# Editing a minibinder against a DUF3846 domain-containing protein

The target is a DUF3846 domain-containing protein from unclassified Caudoviricetes.

Target sequence: MTNRLAVLLRTDGTLDQIDLGKTDRQALDALYSAIGCSAVDMIAIAPNLHLWVDDEALLDQDFTVDDEGRVTASAAVPNRYAGAIVTAVTQSILGQELYGNVVFTAGADEEGNTMGLRSDFVGTLEGWVAKIQPLLDDEEG

Starting binder: SDYVDLPVSLDNPEKLVEQLLKASRPTMAAFFSPSGDAAILIELERKEEDDDKGPFEIRYVDDDDEDEEETIEDLTYEEAKKLLQELLDWLNSP

Predicted structure:
């Protein structure tokens, strides 16, 4: 049984269900692990739908430096699936790319605790991604 | 779904058109038809950063013609506005 359901959406359009657990610490650790980061930011795109992103991925748009001083760019990959979904849900243009893997959760309760998604929303996300994916595949050619 | 729904129709397509035209960076946006059966991806770029009247380049692809991206260059503000409005009206039609 999932305590609090969340959905990871990767930059290539793949989705995974994740469990945020019962506590704030468990949720934060799950977000760090799923996104692959050490700091997150949250975007409330609807009252019942929040998006969690790598705060450092936006800072590393051009490059990332490894322990040997070599440039890597893994955090600079735009997530155009997430961008498309945000525009559709908010009916507002972001004006910039969202980078990296992202996690959808429900909104917060009255005390500010992040809530889990209903399980039927996974199918909704899969449907949205499936509709977008051919459009992005053709453009990237 | 009762949980989070896409809008049945675009509430204010003129506002979305204005947001696209005013973006200072190349902008990509996807939109869904109210039924969810169709989608369109639109990319817009204003070629002069300090001239909000253009010229503009618009690229788009819809799910009826996924194999072919359309690119239209050297659009004036009014031509770009008209094209964007036509695309969103098409998508928003029943």
């Amino acid at each position: 049984m999932t305590n609090r359901l969340a959905v990871l959406l990767r930059t290539d359009g793949t989705l995974d269900q994740i469990d945020l657990g019962k506590t704030d610490r468990q949720a934060l650790d799950a977000l760090y692990s799923a996104i692959g980061c050490s700091a997150v930011d949250m975007i409330a795109i609807a009252p019942n739908l929040h998006l969690w992103v790598d705060d450092e991925a936006l800072l590393d748009q051009d490059f990332t430096v490894d322990d040997e001083g070599r440039v890597t760019a893994s955090a600079a990959v735009p997530n155009r699936y997430a961008g498309a979904i945000v525009t559709a849900v908010t009916q507002s243009i972001l004006g910039q790319e969202l980078y990296g893997n992202v996690v959808f959760t429900a909104g917060a309760d009255e005390e500010g605790n992040t809530m889990g998604l209903r399980s039927d929303f996974v199918g909704t996300l899969e449907g949205w991604v499936a509709k977008i994916q051919p459009l992005l595949d053709d453009e990237e050619g | 779904s009762d949980y989070v729904d896409l809008p049945v129709s675009l509430d204010n397509p003129e506002k979305l058109v204005e947001q696209l035209l005013k973006a200072s960076r190349p902008t990509m946006a996807a939109f869904f038809s109210p039924s969810g059966d169709a989608a369109i991806l639109i990319e817009l770029e204003r070629k002069e950063e300090d001239d909000d009247k253009g010229p503009f380049e618009i690229r788009y692809v819809d799910d009826d013609d996924e194999d072919e991206e359309e690119t239209i260059e050297d659009l004036t503000y009014e031509e770009a506005k008209k094209l964007l409005q036509e695309l969103l009206d098409w998508l928003n039609s029943p």

All structures and outcomes here come from computation, not from experiment.

## Candidate 1

Q: Binder strand residue Phe31 rests on target Thr87 and Ile93; in loops, Asn12 grazes target Gln91 and Ser1 has no steady partner. Is S1V, N12V and F31A a predicted upgrade on the reference, the best design so far?

A: No, a large downgrade, with no reliable pose. Removing the ring may leave a gap, though the edits are not tested separately.

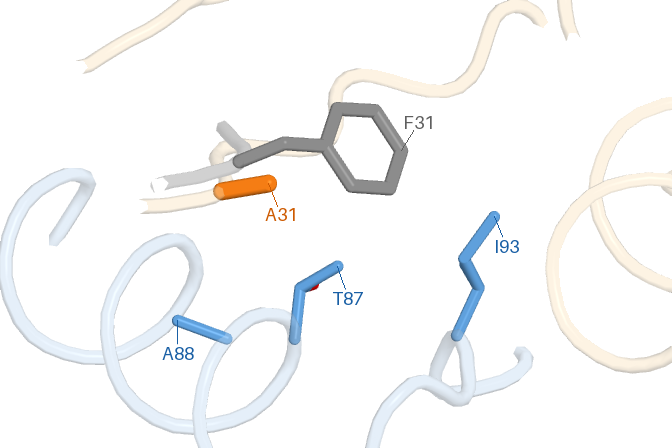
F31A beside target Thr87, Ala88 and Ile93, with the old side chain gray, the new one orange and target residues blue. Only one of the repeated predictions is pictured each time, with dashes for its possible hydrogen bonds; the text follows the consensus of the predictions, so the two can differ.

## Candidate 2

Q: Binder strand residue Phe32 sits against target Ala88, Trp128, Lys131 and Ile132, while loop Asp63 salt-bridges that lysine. Real talk, are F32Y and D63E bad news for binding?

A: Yes, predicted binding suffers badly, and the pose is uncertain. Tyrosine's hydroxyl may fit this largely nonpolar site poorly, or the longer glutamate may misplace its charge.

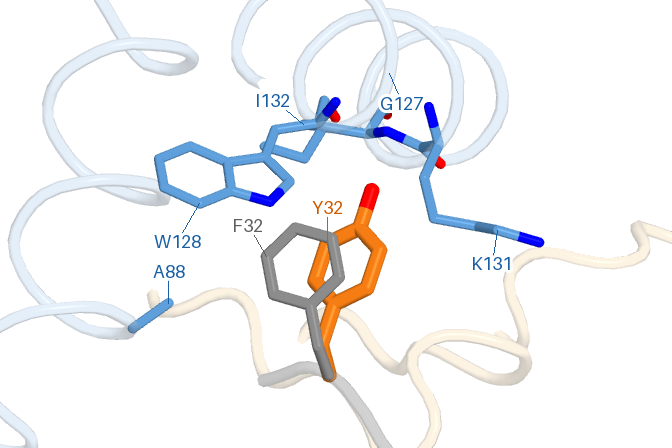
F32Y overlaid on the earlier pose, near target Ala88, Trp128, Lys131 and Ile132.

## Candidate 3

Q: Binder loop residue Tyr3 touches target Leu117, Arg118 and Phe121; loop Leu6, target Val89 and Trp128; strand Leu41, target Leu135 and Leu136. If the reference acquires Y3H, L6M and L41M, which way does binding move?

A: Downward, the prediction says. His3 keeps only target Arg118, Met6 trades target Val89 for Ala88, and Met41 retains its partners. The smaller, more polar histidine may cover this surface less well.

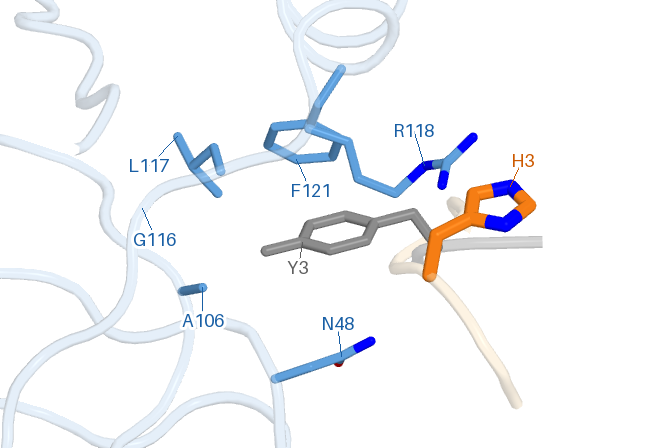
Y3H near target Leu117, Arg118 and Phe121.

## Candidate 4

Q: Binder loop residue Pro7 leans on target Gln91, strand Glu43 lies against the like-charged target Glu139, and helix Gln85 has no steady contact. Should I expect P7D, E43R and Q85N to boost binding?

A: No, expect a decline. Asp7 and Asn85 have no steady partners, Arg43 only brushes target Glu139, and binder Phe31 loses its packing. Reversing the charge yields no salt bridge, and losing proline may loosen the loop.

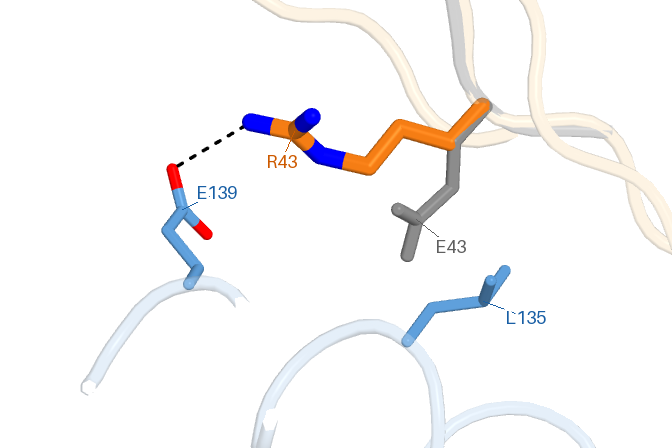
E43R near target Leu135 and Glu139, with the old binder overlaid on the new pose.

## Candidate 5

Q: On the binder's strands, Ala29 skims target Ile93 and Ile40 skims target Leu135. Is A29N with I40K an upgrade?

A: No, a steep predicted downgrade, without a trustworthy pose. Such light contacts explain little; polar replacements might disturb the binder's own packing.

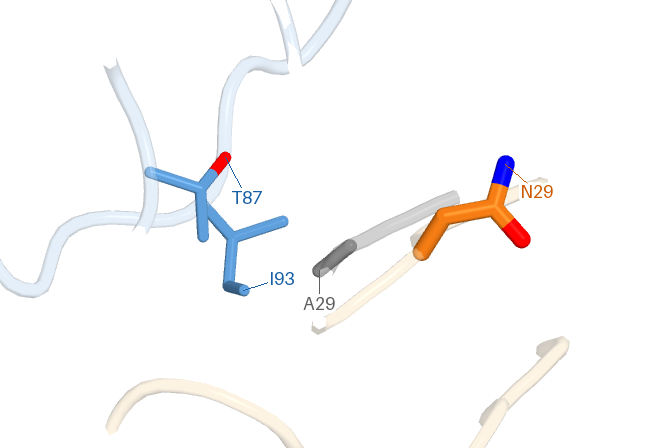
A29N beside target Thr87 and Ile93.

## Candidate 6

Q: Binder strand residue Met28 touches target Arg80 and Leu136; in loops, Asp2 grazes target Arg118 and Ala23 has no steady partner. Are D2N, A23Q and M28W bad news for binding?

A: No, good news: predicted binding rises, and this becomes the reference. Trp28 lies on target Arg80, Gly83 and Ala84 and hydrogen-bonds to target Glu97. Asn2 makes a backbone hydrogen bond to target Asn48, and Gln23 reaches target Ile93. Small helix residues plausibly leave room for a broad ring, but any of the edits could contribute.

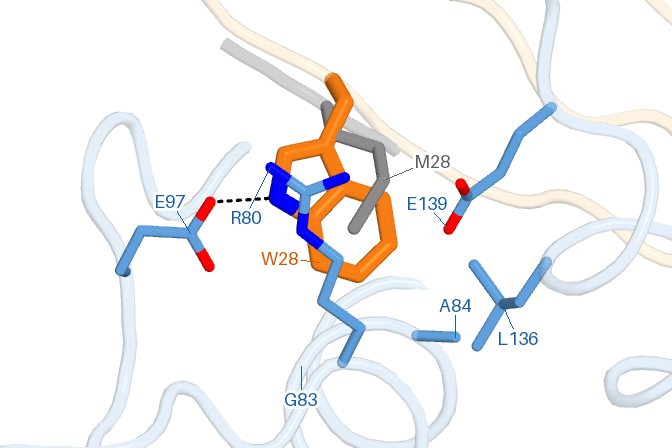
M28W near target Arg80, Gly83, Ala84, Glu97 and Leu136.

## Candidate 7

Q: In binder loops, Leu6 rests on target Trp128 and Asp37 makes a backbone hydrogen bond to target Lys131. Suppose the reference acquires L6E and D37T: where does binding go?

A: Sharply downward, most likely, in the prediction. Thr37 preserves the bond, but Glu6 leaves the tryptophan and merely brushes target Ser92. Binder Tyr3 also loses contacts. A carboxylate probably substitutes poorly for leucine against an aromatic ring.

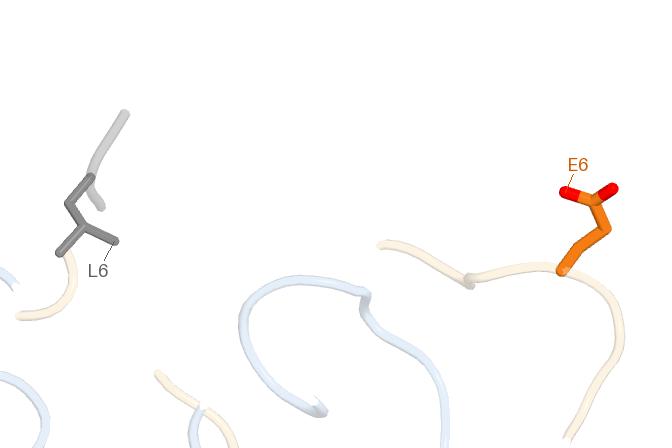
L6E with the old binder overlaid on the new pose, and no target residue near enough to draw.

## Candidate 8

Q: Binder Asn2 bonds to target Asn48, Gln23 touches target Ile93, and Trp28 covers target Arg80, Gly83 and Ala84 while bonding to Glu97. Should I expect a boost from N2L, Q23L and W28D?

A: No, expect weaker binding. Leu2 loses the bond and Leu23 shifts to target Gly95. Asp28 salt-bridges target Arg80 but sits near the target's acidic Glu97 and Glu139. Repulsion and lost packing may outweigh the bridge.

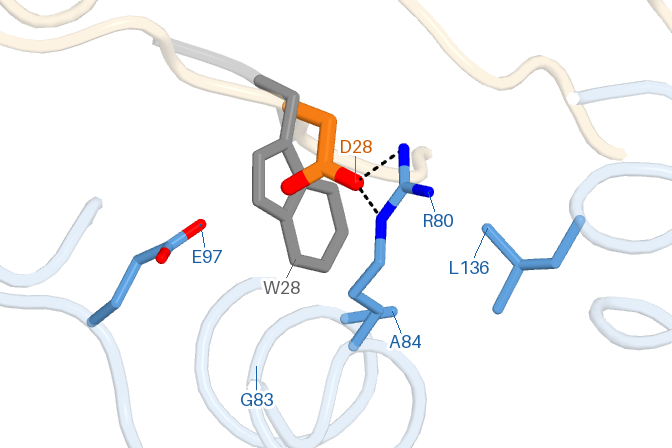
W28D near target Arg80, Gly83, Ala84 and Glu97.

## Candidate 9

Q: Binder helix residue Leu20 meets target Ile93, strand Val61 meets target Leu135, and loop Glu-free position Asp67 grazes target Asp138. Is L20F, V61I and D67E an upgrade?

A: Yes, a large predicted upgrade, and the new reference. Phe20 stays on target Ile93, Ile61 spans target Leu135 and Asp138, and Glu67 has no steady contact. Elsewhere, binder Tyr3 settles on target Phe121 and binder Leu10 on target Gln91. Larger nonpolar side chains may fill the interface better, though credit cannot be divided.

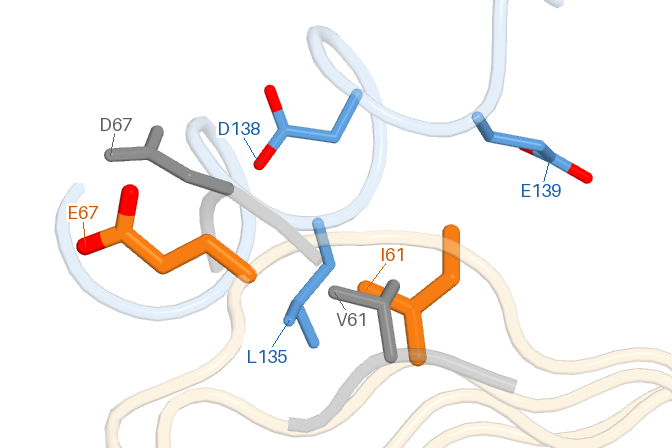
V61I and D67E near target Leu135, Asp138 and Glu139.

## Candidate 10

Q: Binder Leu6 touches target Trp128 and Ile40 skims target Leu135. Binder Trp28 covers target Arg80, Gly83, Ala84 and Leu94, pairing backbones with the last. Real talk, do L6E, W28E and I40V hurt binding?

A: Yes, predicted binding suffers. Val40 still skims its partner, but Glu6 has none. Glu28 salt-bridges target Arg80, close to acidic Glu139, and binder Ala30 loses its backbone bond with target Ala88. Again, an ion pair seems a poor trade for the ring's packing.

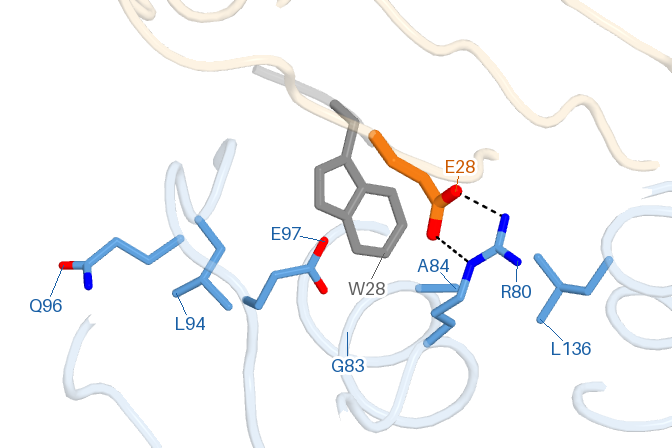
W28E near target Arg80, Gly83, Ala84 and Leu94.

## Candidate 11

Q: Binder loop residue Asp11 touches target Gln91 and makes a backbone hydrogen bond to it. Binder Glu43 now salt-bridges target Arg80, while still near target Glu139. With D11Y and E43A, which way would binding move?

A: Far downward, by prediction. Tyr11 hardly reaches target Gln91, and Ala43 has no steady contact. Losing both polar links probably costs more than relieving the repulsion saves.

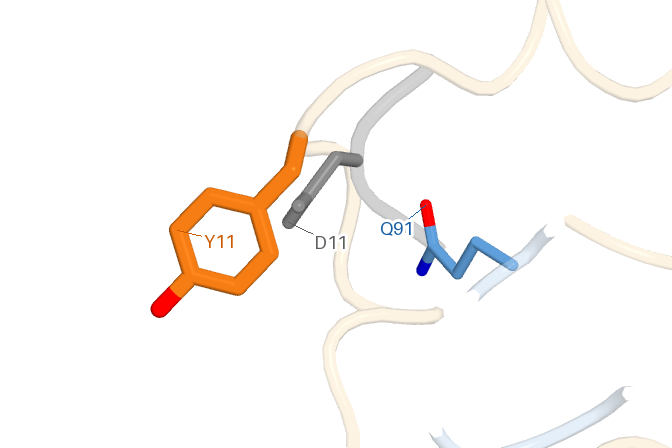
D11Y beside target Gln91.

## Candidate 12

Q: Binder helix residue Gln19 skims target Gln91, Ser92 and Ile93; Phe32 contacts target Ala88, Trp128, Lys131 and Ile132; Glu43 pairs with target Arg80. Should I expect Q19D, F32I and E43R to boost binding?

A: No, expect a large decline. Asp19 rests on target Ile93, but Ile32 keeps only target Trp128 and Ile132, and Arg43 gives up the salt bridge. Isoleucine may underfill the site, and arginine cannot replace an acid opposite target Arg80.

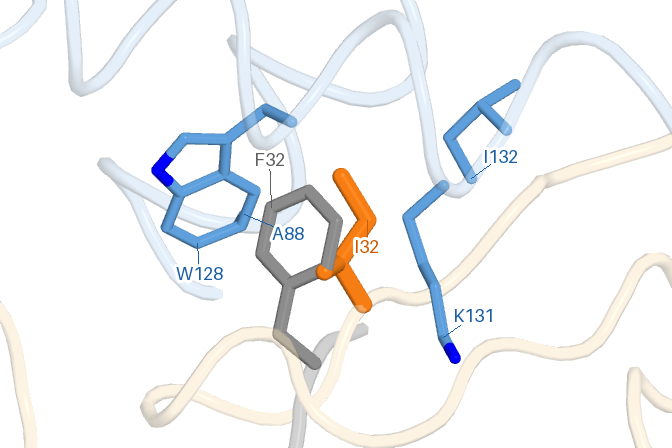
F32I among target Ala88, Trp128, Lys131 and Ile132.

## Candidate 13

Q: Binder loop residue Val8 and helix Gln19 lightly touch the target's Gln91 loop, and strand Asp62 grazes target Leu135. Is V8Y, Q19V and D62P an upgrade?

A: No, a major predicted downgrade, with no dependable pose. The old contacts do not explain it. Proline, lacking a backbone NH, might disrupt the strand.

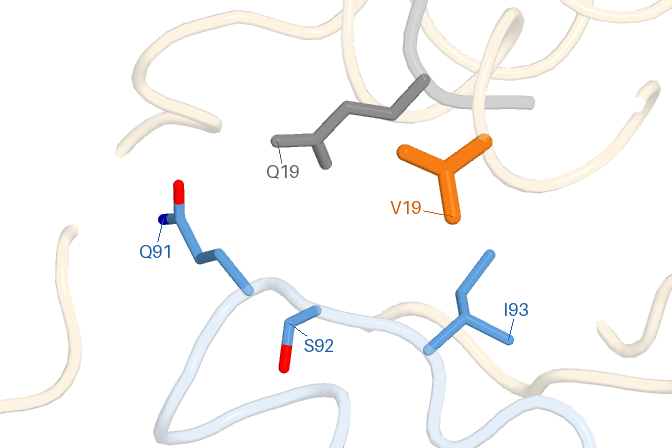
Q19V near target Gln91, Ser92 and Ile93.

## Candidate 14

Q: Binder loop residue Val4 touches target Ala46 and Val89, and Phe32 occupies its site beside target Trp128. Are V4L and F32L bad news for binding?

A: Yes, predicted binding drops heavily. Leu32 keeps phenylalanine's partners, while Leu4 moves to target Asn48, Leu49 and Phe121. Binder Thr27 and Ala29 lose target Ile93. Touching the same residues may not reproduce a flat ring's fit, or Leu4 may shift the binder.

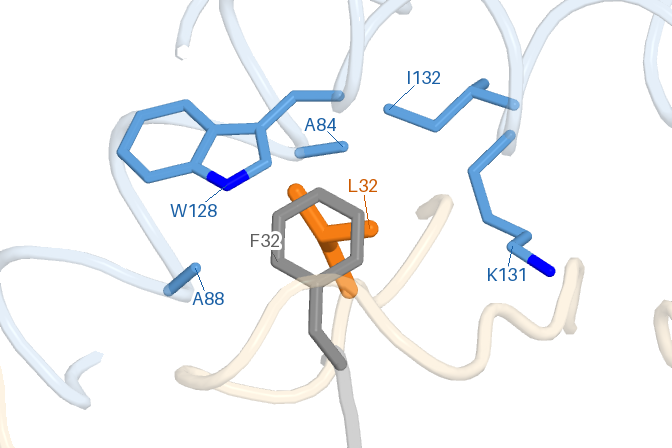
F32L among target Ala88, Trp128, Lys131 and Ile132.

## Candidate 15

Q: Binder Phe32 lies among target Ala88, Trp128, Lys131 and Ile132, and loop Glu69 grazes target Glu139. If the reference takes F32Q and E69D, where does binding head?

A: Steeply downward, in the prediction. Gln32 hydrogen-bonds to the backbone of target Trp128 but loses target Ala88 and Ile132; Asp69 has no steady contact. The bond seems unable to repay the lost nonpolar packing.

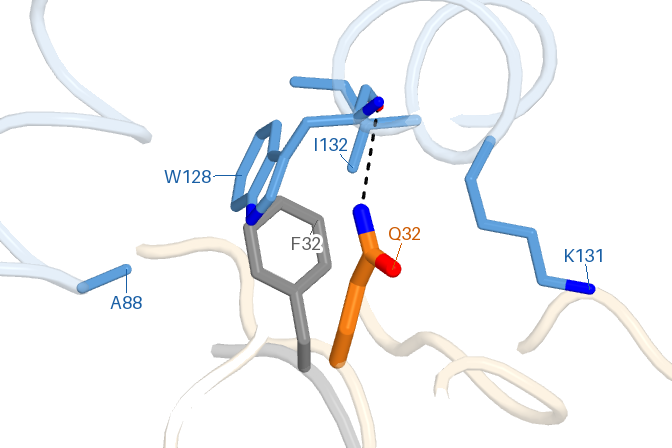
F32Q among target Ala88, Trp128, Lys131 and Ile132.

## Candidate 16

Q: Binder Ser9 brushes target Gln91, Ile40 brushes target Leu135, and Ile61 presses on target Leu135 and Asp138. Should I expect S9N, I40E and I61N to help binding?

A: No, expect a severe decline, with the pose unresolved. Making both strand isoleucines polar could weaken the binder's fold as well as its contact with target Leu135.

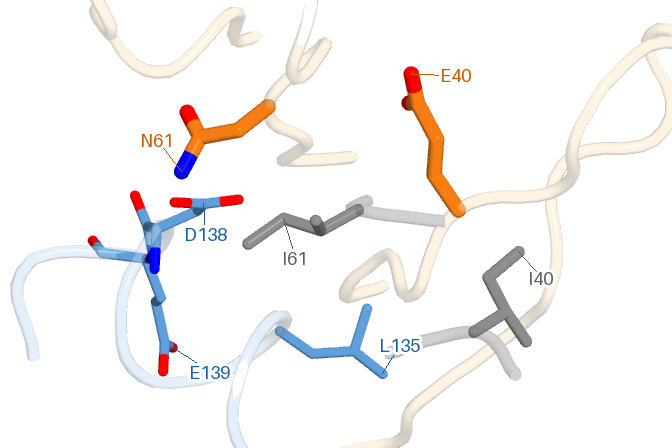
I61N and I40E overlaid on the earlier pose, near target Leu135, Asp138 and Glu139.

## Candidate 17

Q: Binder Leu6 rests on target Trp128, loop Leu10 on target Gln91, and strand Ala39 on target Lys131. Is L6M, L10N and A39E an upgrade?

A: No, a large predicted downgrade, and no convincing pose emerges. Glutamate might attract the lysine yet be too big for alanine's place, and asparagine sacrifices nonpolar surface. The cause stays open.

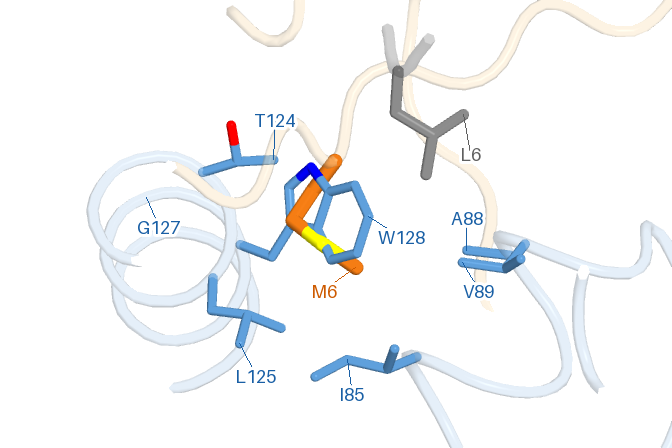
L6M overlaid on the earlier pose, near target Ala88, Val89 and Trp128.

## Candidate 18

Q: Binder Asp11 touches and bonds to target Gln91, and strand Thr27 sits on target Ile93 and Leu94. Real talk, are D11Q and T27A bad news for binding?

A: No, predicted binding rises, making this the reference. Gln11 keeps the backbone bond, while Ala27 only skims its neighbours. Binder Val4 gains target Trp128, and binder Leu16 gains target Ile93. The edited residues' own contacts do not explain the gain; the binder may seat itself better.

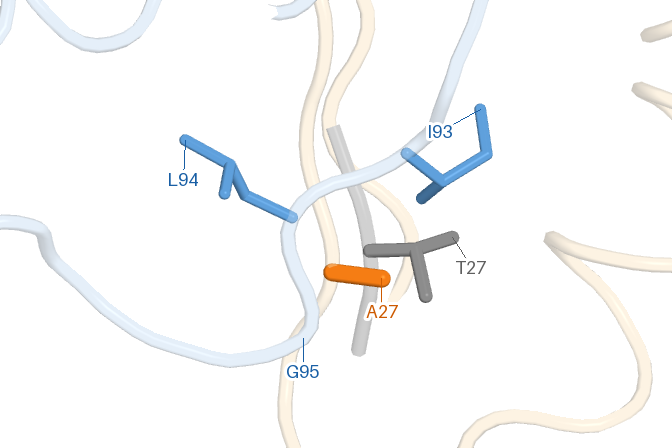
T27A beside target Ile93, Leu94 and Gly95.

## Candidate 19

Q: Binder Phe20 touches target Ile93; Trp28, target Arg80, Gly83, Ala84 and Leu94; Ile61, target Leu135 and Asp138. If F20L, W28M and I61V restore the starting residues, which way does binding move?

A: Far downward, the prediction says. Leu20 keeps its partner, Val61 holds only target Leu135, and Met28 returns to target Arg80 and Leu136 without the backbone bond to Leu94. The larger side chains appear to matter as a group.

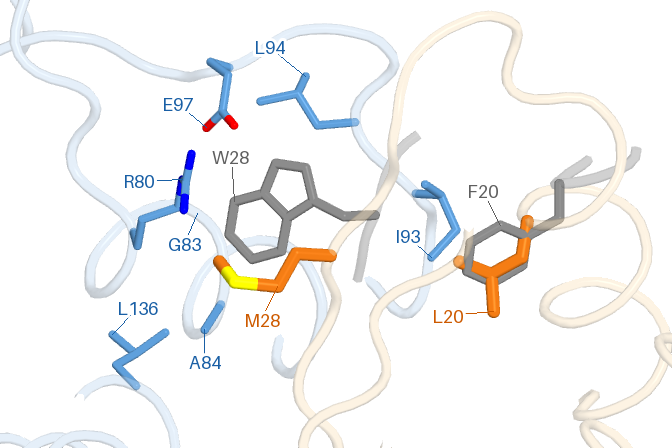
W28M and F20L near target Arg80, Gly83, Ala84, Ile93 and Leu94.

## What the target wants

The best design is candidate 18, carrying D2N, D11Q, L20F, A23Q, T27A, M28W, V61I and D67E. It is predicted to bind far better than the start, with a confidently modelled interface.

Final binder: SNYVDLPVSLQNPEKLVEQFLKQSRPAWAAFFSPSGDAAILIELERKEEDDDKGPFEIRYIDDDDEEEEETIEDLTYEEAKKLLQELLDWLNSP

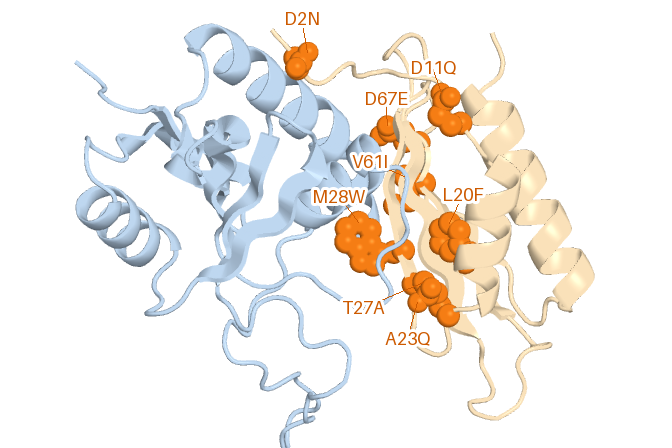
The final complex, with the target pale blue, the binder pale orange and side chains changed from the start as orange spheres.

Because edits come in groups, preferences at single positions are inferences. The predictions favor an aromatic-rich binder strand: Trp28 over target Arg80, Gly83 and Ala84, Phe31 by target Gln91, and Phe32 against target Trp128, Lys131 and Ile132. Backbone bonds from binder Trp28 and Ala30 to target Leu94 and Ala88 help position it.

Around that strand, they favor nonpolar packing: binder Tyr3 on target Phe121, Val4 and Leu6 on target Trp128, Leu16 and Phe20 on target Ile93, and Leu41 and Ile61 on target Leu135. Polar links complete the fit, with binder Gln11 bonding to target Gln91, and binder Glu43 and Asp63 pairing with target Arg80 and Lys131.

The predictions argue against replacing binder Phe32, putting acids at binder positions 6 or 28, removing the acid at 43, enlarging Ala29 or Ala39 with polar groups, and making positions 40 or 61 polar.